Substitutions in a minibinder directed at a chromate resistance protein

The site on this chromate resistance protein, from an Acidobacteriota bacterium, mixes arginines and aspartates with a few hydrophobic side chains and exposed loop backbone. A binder must accommodate both kinds of charge while covering the nonpolar patches. None of the binders described here has been made or assayed, and all structures and effects on binding are predictions.

Target sequence: MKKQYLNRSWVTRPRPGIDRVSSAWLIRRFIDPNAKFVFSDDPKRHPDAIPFDMFQAGGFGHRGEDCTFENLRKEFAIRDPKVATLAEIIHDADLADEKFGQGEGLGLDRVLIGWAQQGISDEELLRRGMELIDGLYHSSM

Starting binder, 88 residues: MARRRRRRRRRRRRRLRELYREALRRSNESDEGMEEAVEEVYDDFSDDLSEIGDEAELEELEEEMSSGMRDFIKLLLRVLARRARRRQ

Initially, binder helix 1 lies against target His62, Arg63, Gly64 and Leu95, and helix 2 meets the backbone of target Phe55. Helix 4 touches target Arg13, Phe55, Asp94, Asp109 and Ile113. Each candidate is compared with the baseline, the best design up to that point. Residues belong to the binder unless marked as the target's.

The first candidate has arginine in place of Tyr20 and aspartate in place of Glu63, and is predicted to improve binding. Tyrosine only rests on target Leu95, whereas arginine keeps that contact and adds a salt bridge and a hydrogen bond to target Asp94. This may outweigh the loss of the hydrogen bonds from Ser66 and Gly68 to the same aspartate. Asp63, in helix 3, has no lasting contact, but its share cannot be separated. Both substitutions enter the baseline.

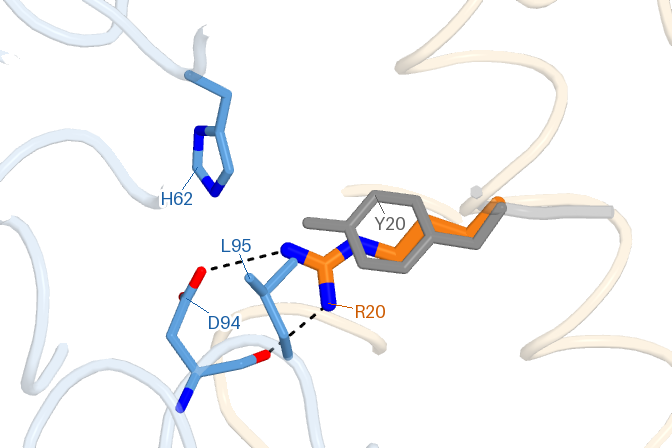
Arginine in place of Tyr20 near target His62, Asp94 and Leu95, with the old side chain gray, the new one orange and target residues blue. The close-ups each come from a single predicted structure, whose polar contacts are dashed; only those that persist from model to model count as bonds in the text.

With serine in place of Glu32, glutamate in place of Asp63 and serine in place of Asp71, the modelled interaction gets weaker. Positions 32 and 63 only graze the target. In helix 4, Ser71 trades aspartate's salt bridge with target Arg13 for a hydrogen bond, a plausible cost, although it also removes a negative charge near target Asp53.

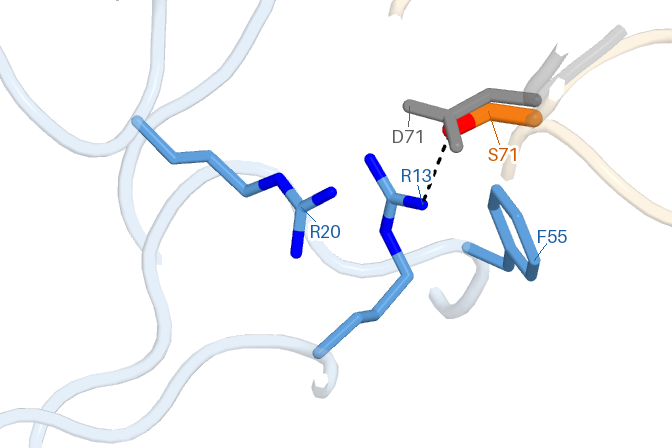
Serine in place of Asp71, with target Arg13, Arg20 and Phe55.

Glutamate in place of Asp31 and lysine in place of Leu75 give a large predicted loss, with no reliable binding arrangement. Asp31 only brushes target Ala57, but Leu75 lies against target Phe55. Putting a charge into that hydrophobic contact is the likelier cause.

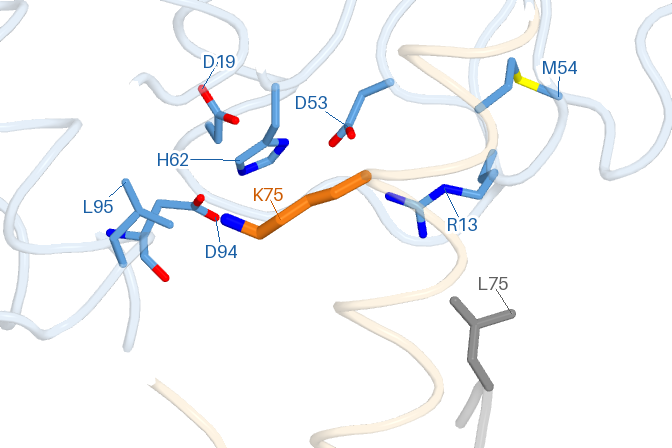
Lysine in place of Leu75, overlaid on the baseline pose, with target residues including Arg13, Asp53 and Met54.

Glutamate in place of Met65, in the loop before helix 4, is expected to reduce affinity. Methionine lightly touches target Ile113, and glutamate lightly touches both Ile113 and Arg110 of the target, while Asp71 gains packing against target Arg13. These small shifts do not explain the result.

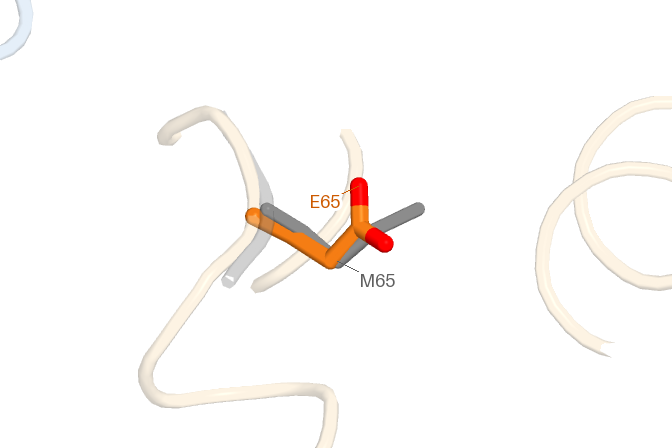
Glutamate in place of Met65, with no target residue close enough to draw.

For glutamate in place of Arg20 with glutamine in place of Glu35, the predicted effect is strongly negative, and the binder cannot be placed with confidence. Charge reversal at position 20 would turn the salt bridge with target Asp94 into repulsion. Glu35 holds target Phe55 through its backbone, which glutamine could in principle also do.

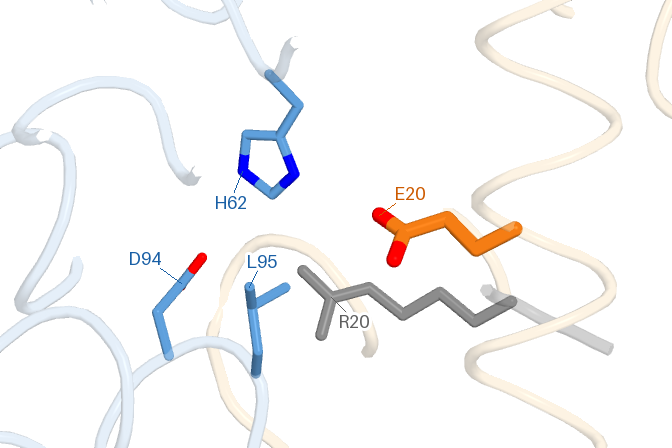
Glutamate in place of Arg20, with target His62, Asp94 and Leu95.

Glutamate in place of Met34, in helix 2, is predicted to impair binding. The backbone hydrogen bond to target Phe55 survives, but the new carboxylate sits near target Asp53, and Asn28 loses its hydrogen bond to target Gly64. Either change could contribute.

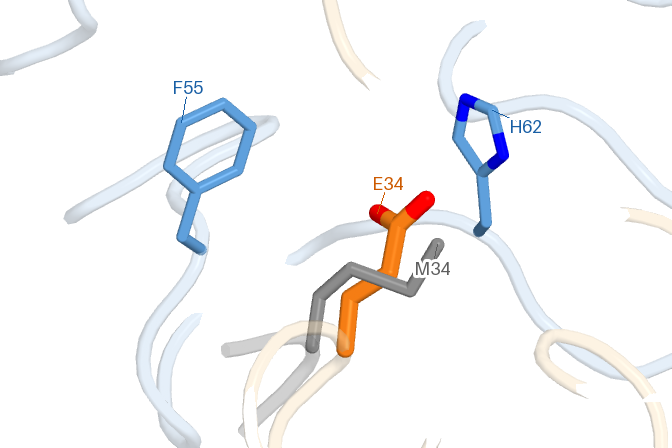
Glutamate in place of Met34, with target Phe55 and His62.

Histidine in place of Arg21 and lysine in place of Asn28, both in helix 1, are expected to reduce affinity sharply, leaving the pose uncertain. In the baseline, Arg21 pairs with target Asp97, while Asn28 contacts target Arg63 and hydrogen-bonds to the backbone of target Gly64. Mostly neutral histidine would replace the ion pair poorly, and lysine would bring a positive charge beside an arginine.

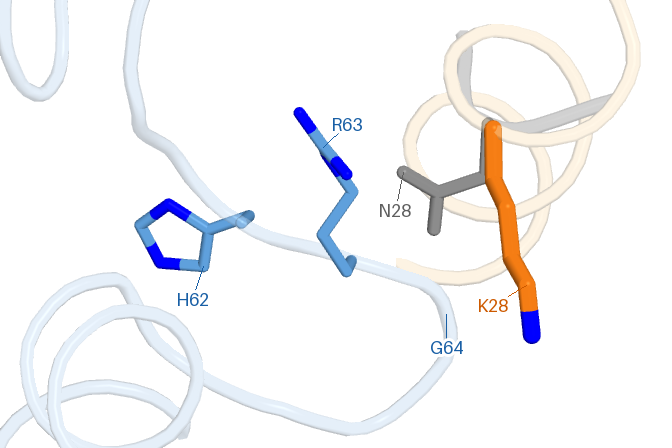
Lysine in place of Asn28, with target His62, Arg63 and Gly64.

A large predicted loss follows from glutamate in place of Lys74, and no dependable pose emerges. This helix 4 lysine has no persistent target contact, so no broken bond accounts for the effect. Longer-range electrostatics or a change within the binder may be involved.

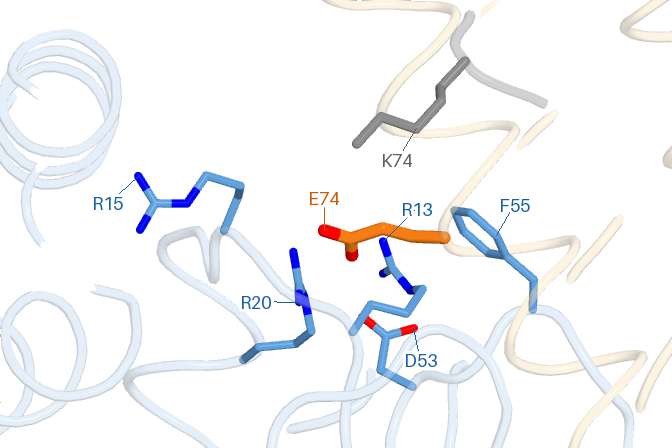
Glutamate in place of Lys74, overlaid on the baseline pose, with target Arg13, Arg15, Arg20, Asp53 and Phe55.

When glutamate in place of Met34 is paired with isoleucine in place of Leu61, the predicted effect is negative. Position 61, in helix 3, stays clear of the target. Glu34 again approaches target Asp53, this time touching target His62 and losing its backbone bond to target Phe55. The bond from Asn28 to target Gly64 also disappears again.

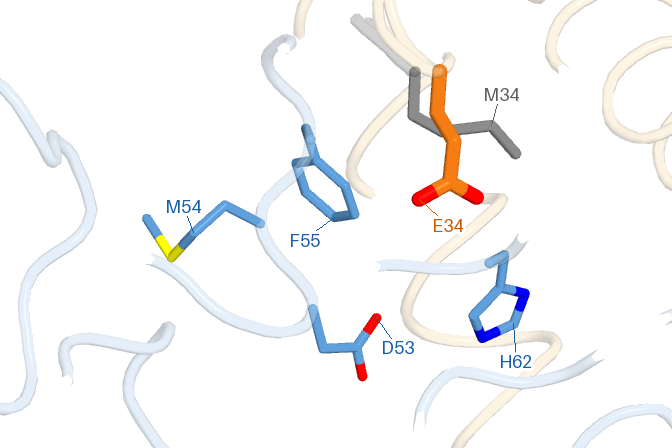
Glutamate in place of Met34, with target Asp53, Met54, Phe55 and His62.

Serine in place of Asn28 is expected to enhance affinity. Both residues lie against target Arg63 and hydrogen-bond to the backbone of target Gly64, so the contacts show no clear cause. The smaller side chain may make that bond with less crowding. Ser28 is carried forward.

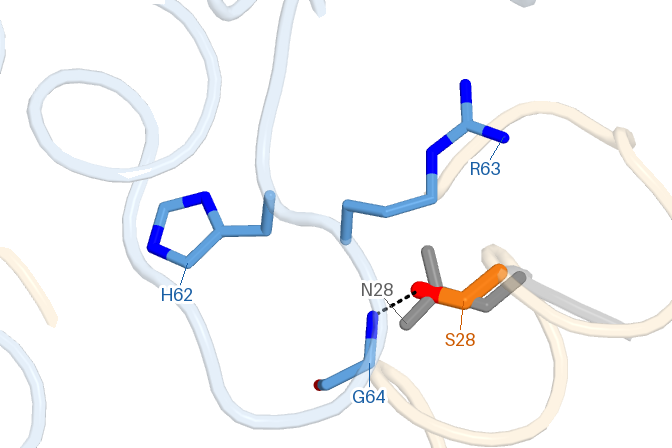
Serine in place of Asn28, with target His62, Arg63 and Gly64.

Aspartate in place of Arg17, isoleucine in place of Leu24 and phenylalanine in place of Leu75 are predicted to impair binding severely, with no well-defined complex. Arg17 only skims target Ala96, whereas Leu24 and Leu75 cover target His62 and Phe55, respectively. Altered branching or bulk could spoil these fits, but the charge reversal cannot be excluded.

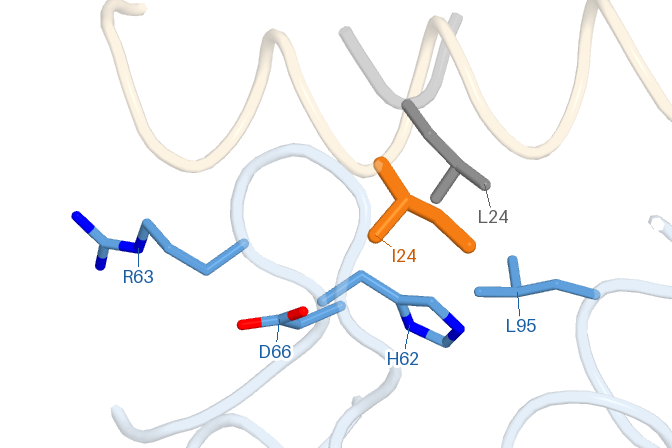
Isoleucine in place of Leu24, overlaid on the baseline pose, with target His62, Arg63, Asp66 and Leu95.

With lysine in place of Leu80, the modelled interaction gets stronger. Neither residue makes a stable target contact, but Asp71, earlier in the same helix, gains a salt bridge with target Arg20. The benefit appears indirect, perhaps a shift in how helix 4 sits. Lys80 joins the baseline.

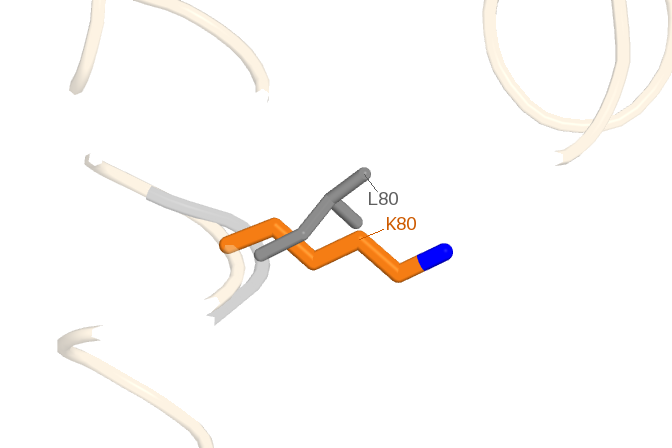
Lysine in place of Leu80, with no target residue close enough to draw.

Glutamate in place of Met34, arginine in place of Glu64 and glutamine in place of Arg70 together yield a predicted gain. Neutral Gln70 gives up close packing on target Ile113 but removes a positive charge beside target Arg110. That arginine now hydrogen-bonds to the backbones of Asp63 and Met65, and Ser67 settles against target Ile113. Arg64 stays peripheral, and Glu34 keeps methionine's contacts with target Phe55. Since Glu34 was unfavorable alone on an earlier baseline, relief of repulsion at position 70 is a plausible explanation, though not an isolated one. All three are retained.

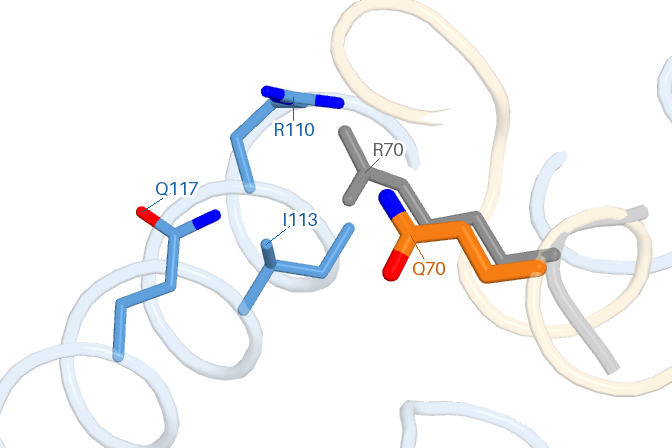
Glutamine in place of Arg70, with target Arg110, Ile113 and Gln117.

Leucine in place of Asp63, glutamate in place of Met65 and lysine in place of Arg78 make the modelled interaction much weaker. The binder adopts a different pose, losing the backbone bonds to target Arg110 and the faint contact of position 78 with target Phe55 and Gln56. The substitutions at 63 and 65 may reshape the turn that presents those backbone groups.

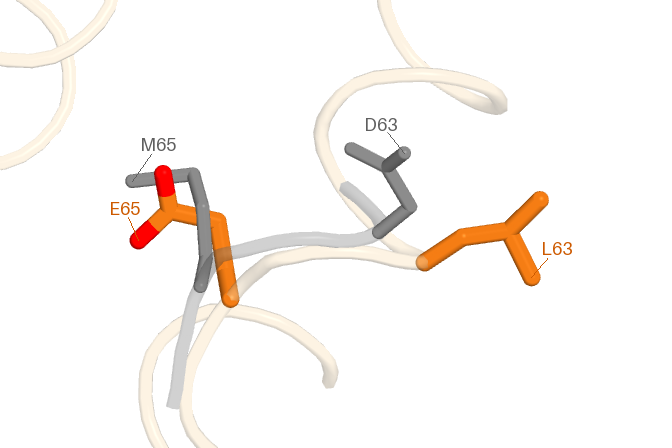
Glutamate in place of Met65 and leucine in place of Asp63, with the old binder overlaid on the new pose and no target residue close enough to draw.

For glutamate in place of Asp63 alone, the predicted loss is large. Its backbone still binds target Arg110, but Ser66 loses a hydrogen bond to target Asp94 that had re-formed in the baseline. Asp71 shifts its packing from target Arg13 to target Phe55, and Glu34 nears target Asp53. One extra methylene thus seems to disturb the wider interface.

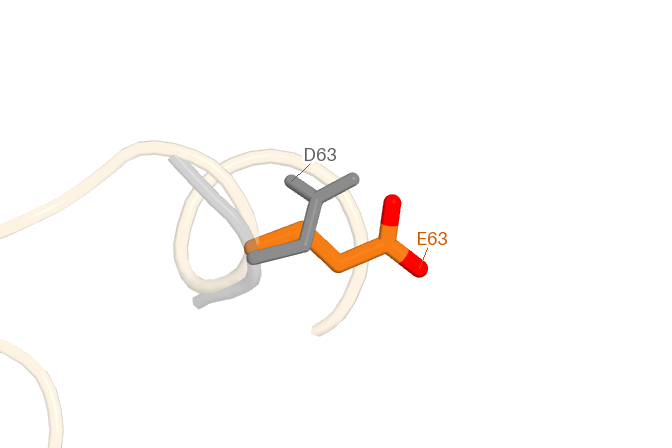
Glutamate in place of Asp63, with no target residue close enough to draw.

On this baseline, glutamate in place of Met65 is again predicted to impair binding. The backbone bond to target Arg110 persists, but hydrogen bonds from Arg20 to target His62 and from Ser66 to target Asp94 are lost. Asp71 and Glu34 shift as in the preceding candidate. Methionine may help position this loop.

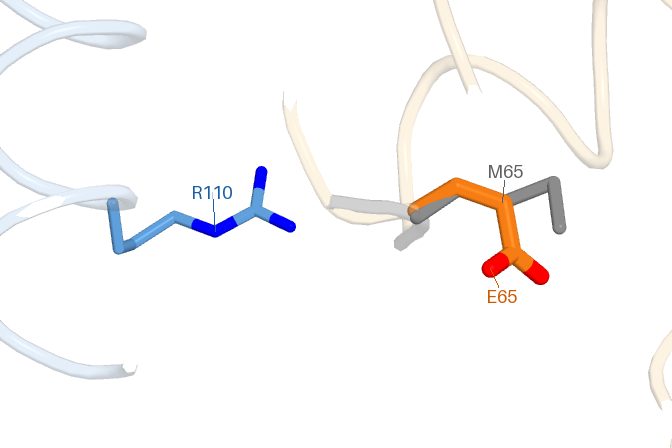
Glutamate in place of Met65, with target Arg110.

Phenylalanine in place of Leu24 is expected to reduce affinity greatly. The ring keeps the contact with target His62 and also reaches target Leu95, while Glu34 comes close to target Asp53. The added bulk may push the binder out of its preferred position despite the extra contact.

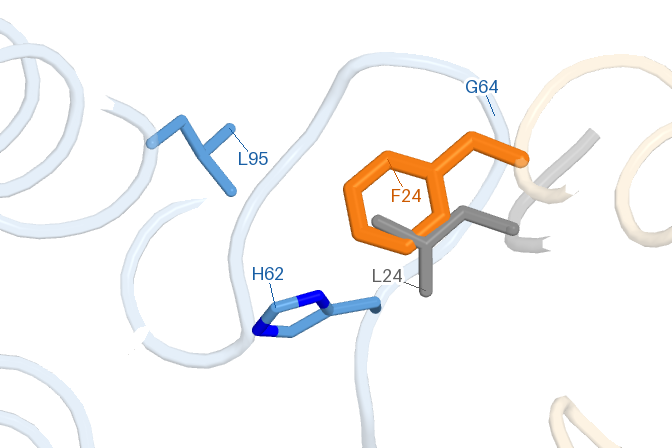
Phenylalanine in place of Leu24, with target His62, Gly64 and Leu95.

The best design overall carries Arg20, Ser28, Glu34, Asp63, Arg64, Gln70 and Lys80. Its interface is modelled with confidence, and it is predicted to bind far better than the starting design.

Final sequence: MARRRRRRRRRRRRRLRELRREALRRSSESDEGEEEAVEEVYDDFSDDLSEIGDEAELEELEDRMSSGMQDFIKLLLRVKARRARRRQ

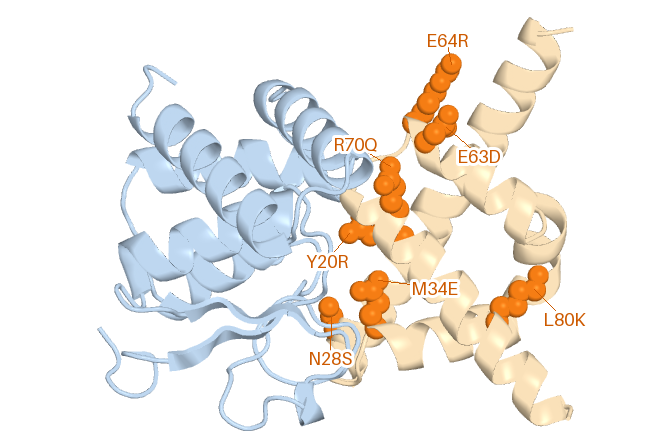
The final complex, with the target pale blue, the binder pale orange and side chains that differ from the start as orange spheres.

For this target, the predictions favor arginine at binder position 20, facing target Asp94 and His62, and aspartate at 71, facing target Arg13 and Arg20. They favor leucines at 24 and 75, against target His62 and Phe55, and a small polar residue at 28 beside target Gly64. The backbones of residues 34 and 35 hold target Phe55, Asp31 pairs with target Arg63, and Ser66 and Ser67 bond to target Asp94 and Asp109. Near target Arg110, the preferred combination is Asp63, Met65 and a neutral residue at 70, while lysines at 74 and 80 appear to help indirectly. The predictions argue against aromatic bulk at 24, glutamate at 63, 65 or 74 and, less directly, an acid at 20 or a charge at 75.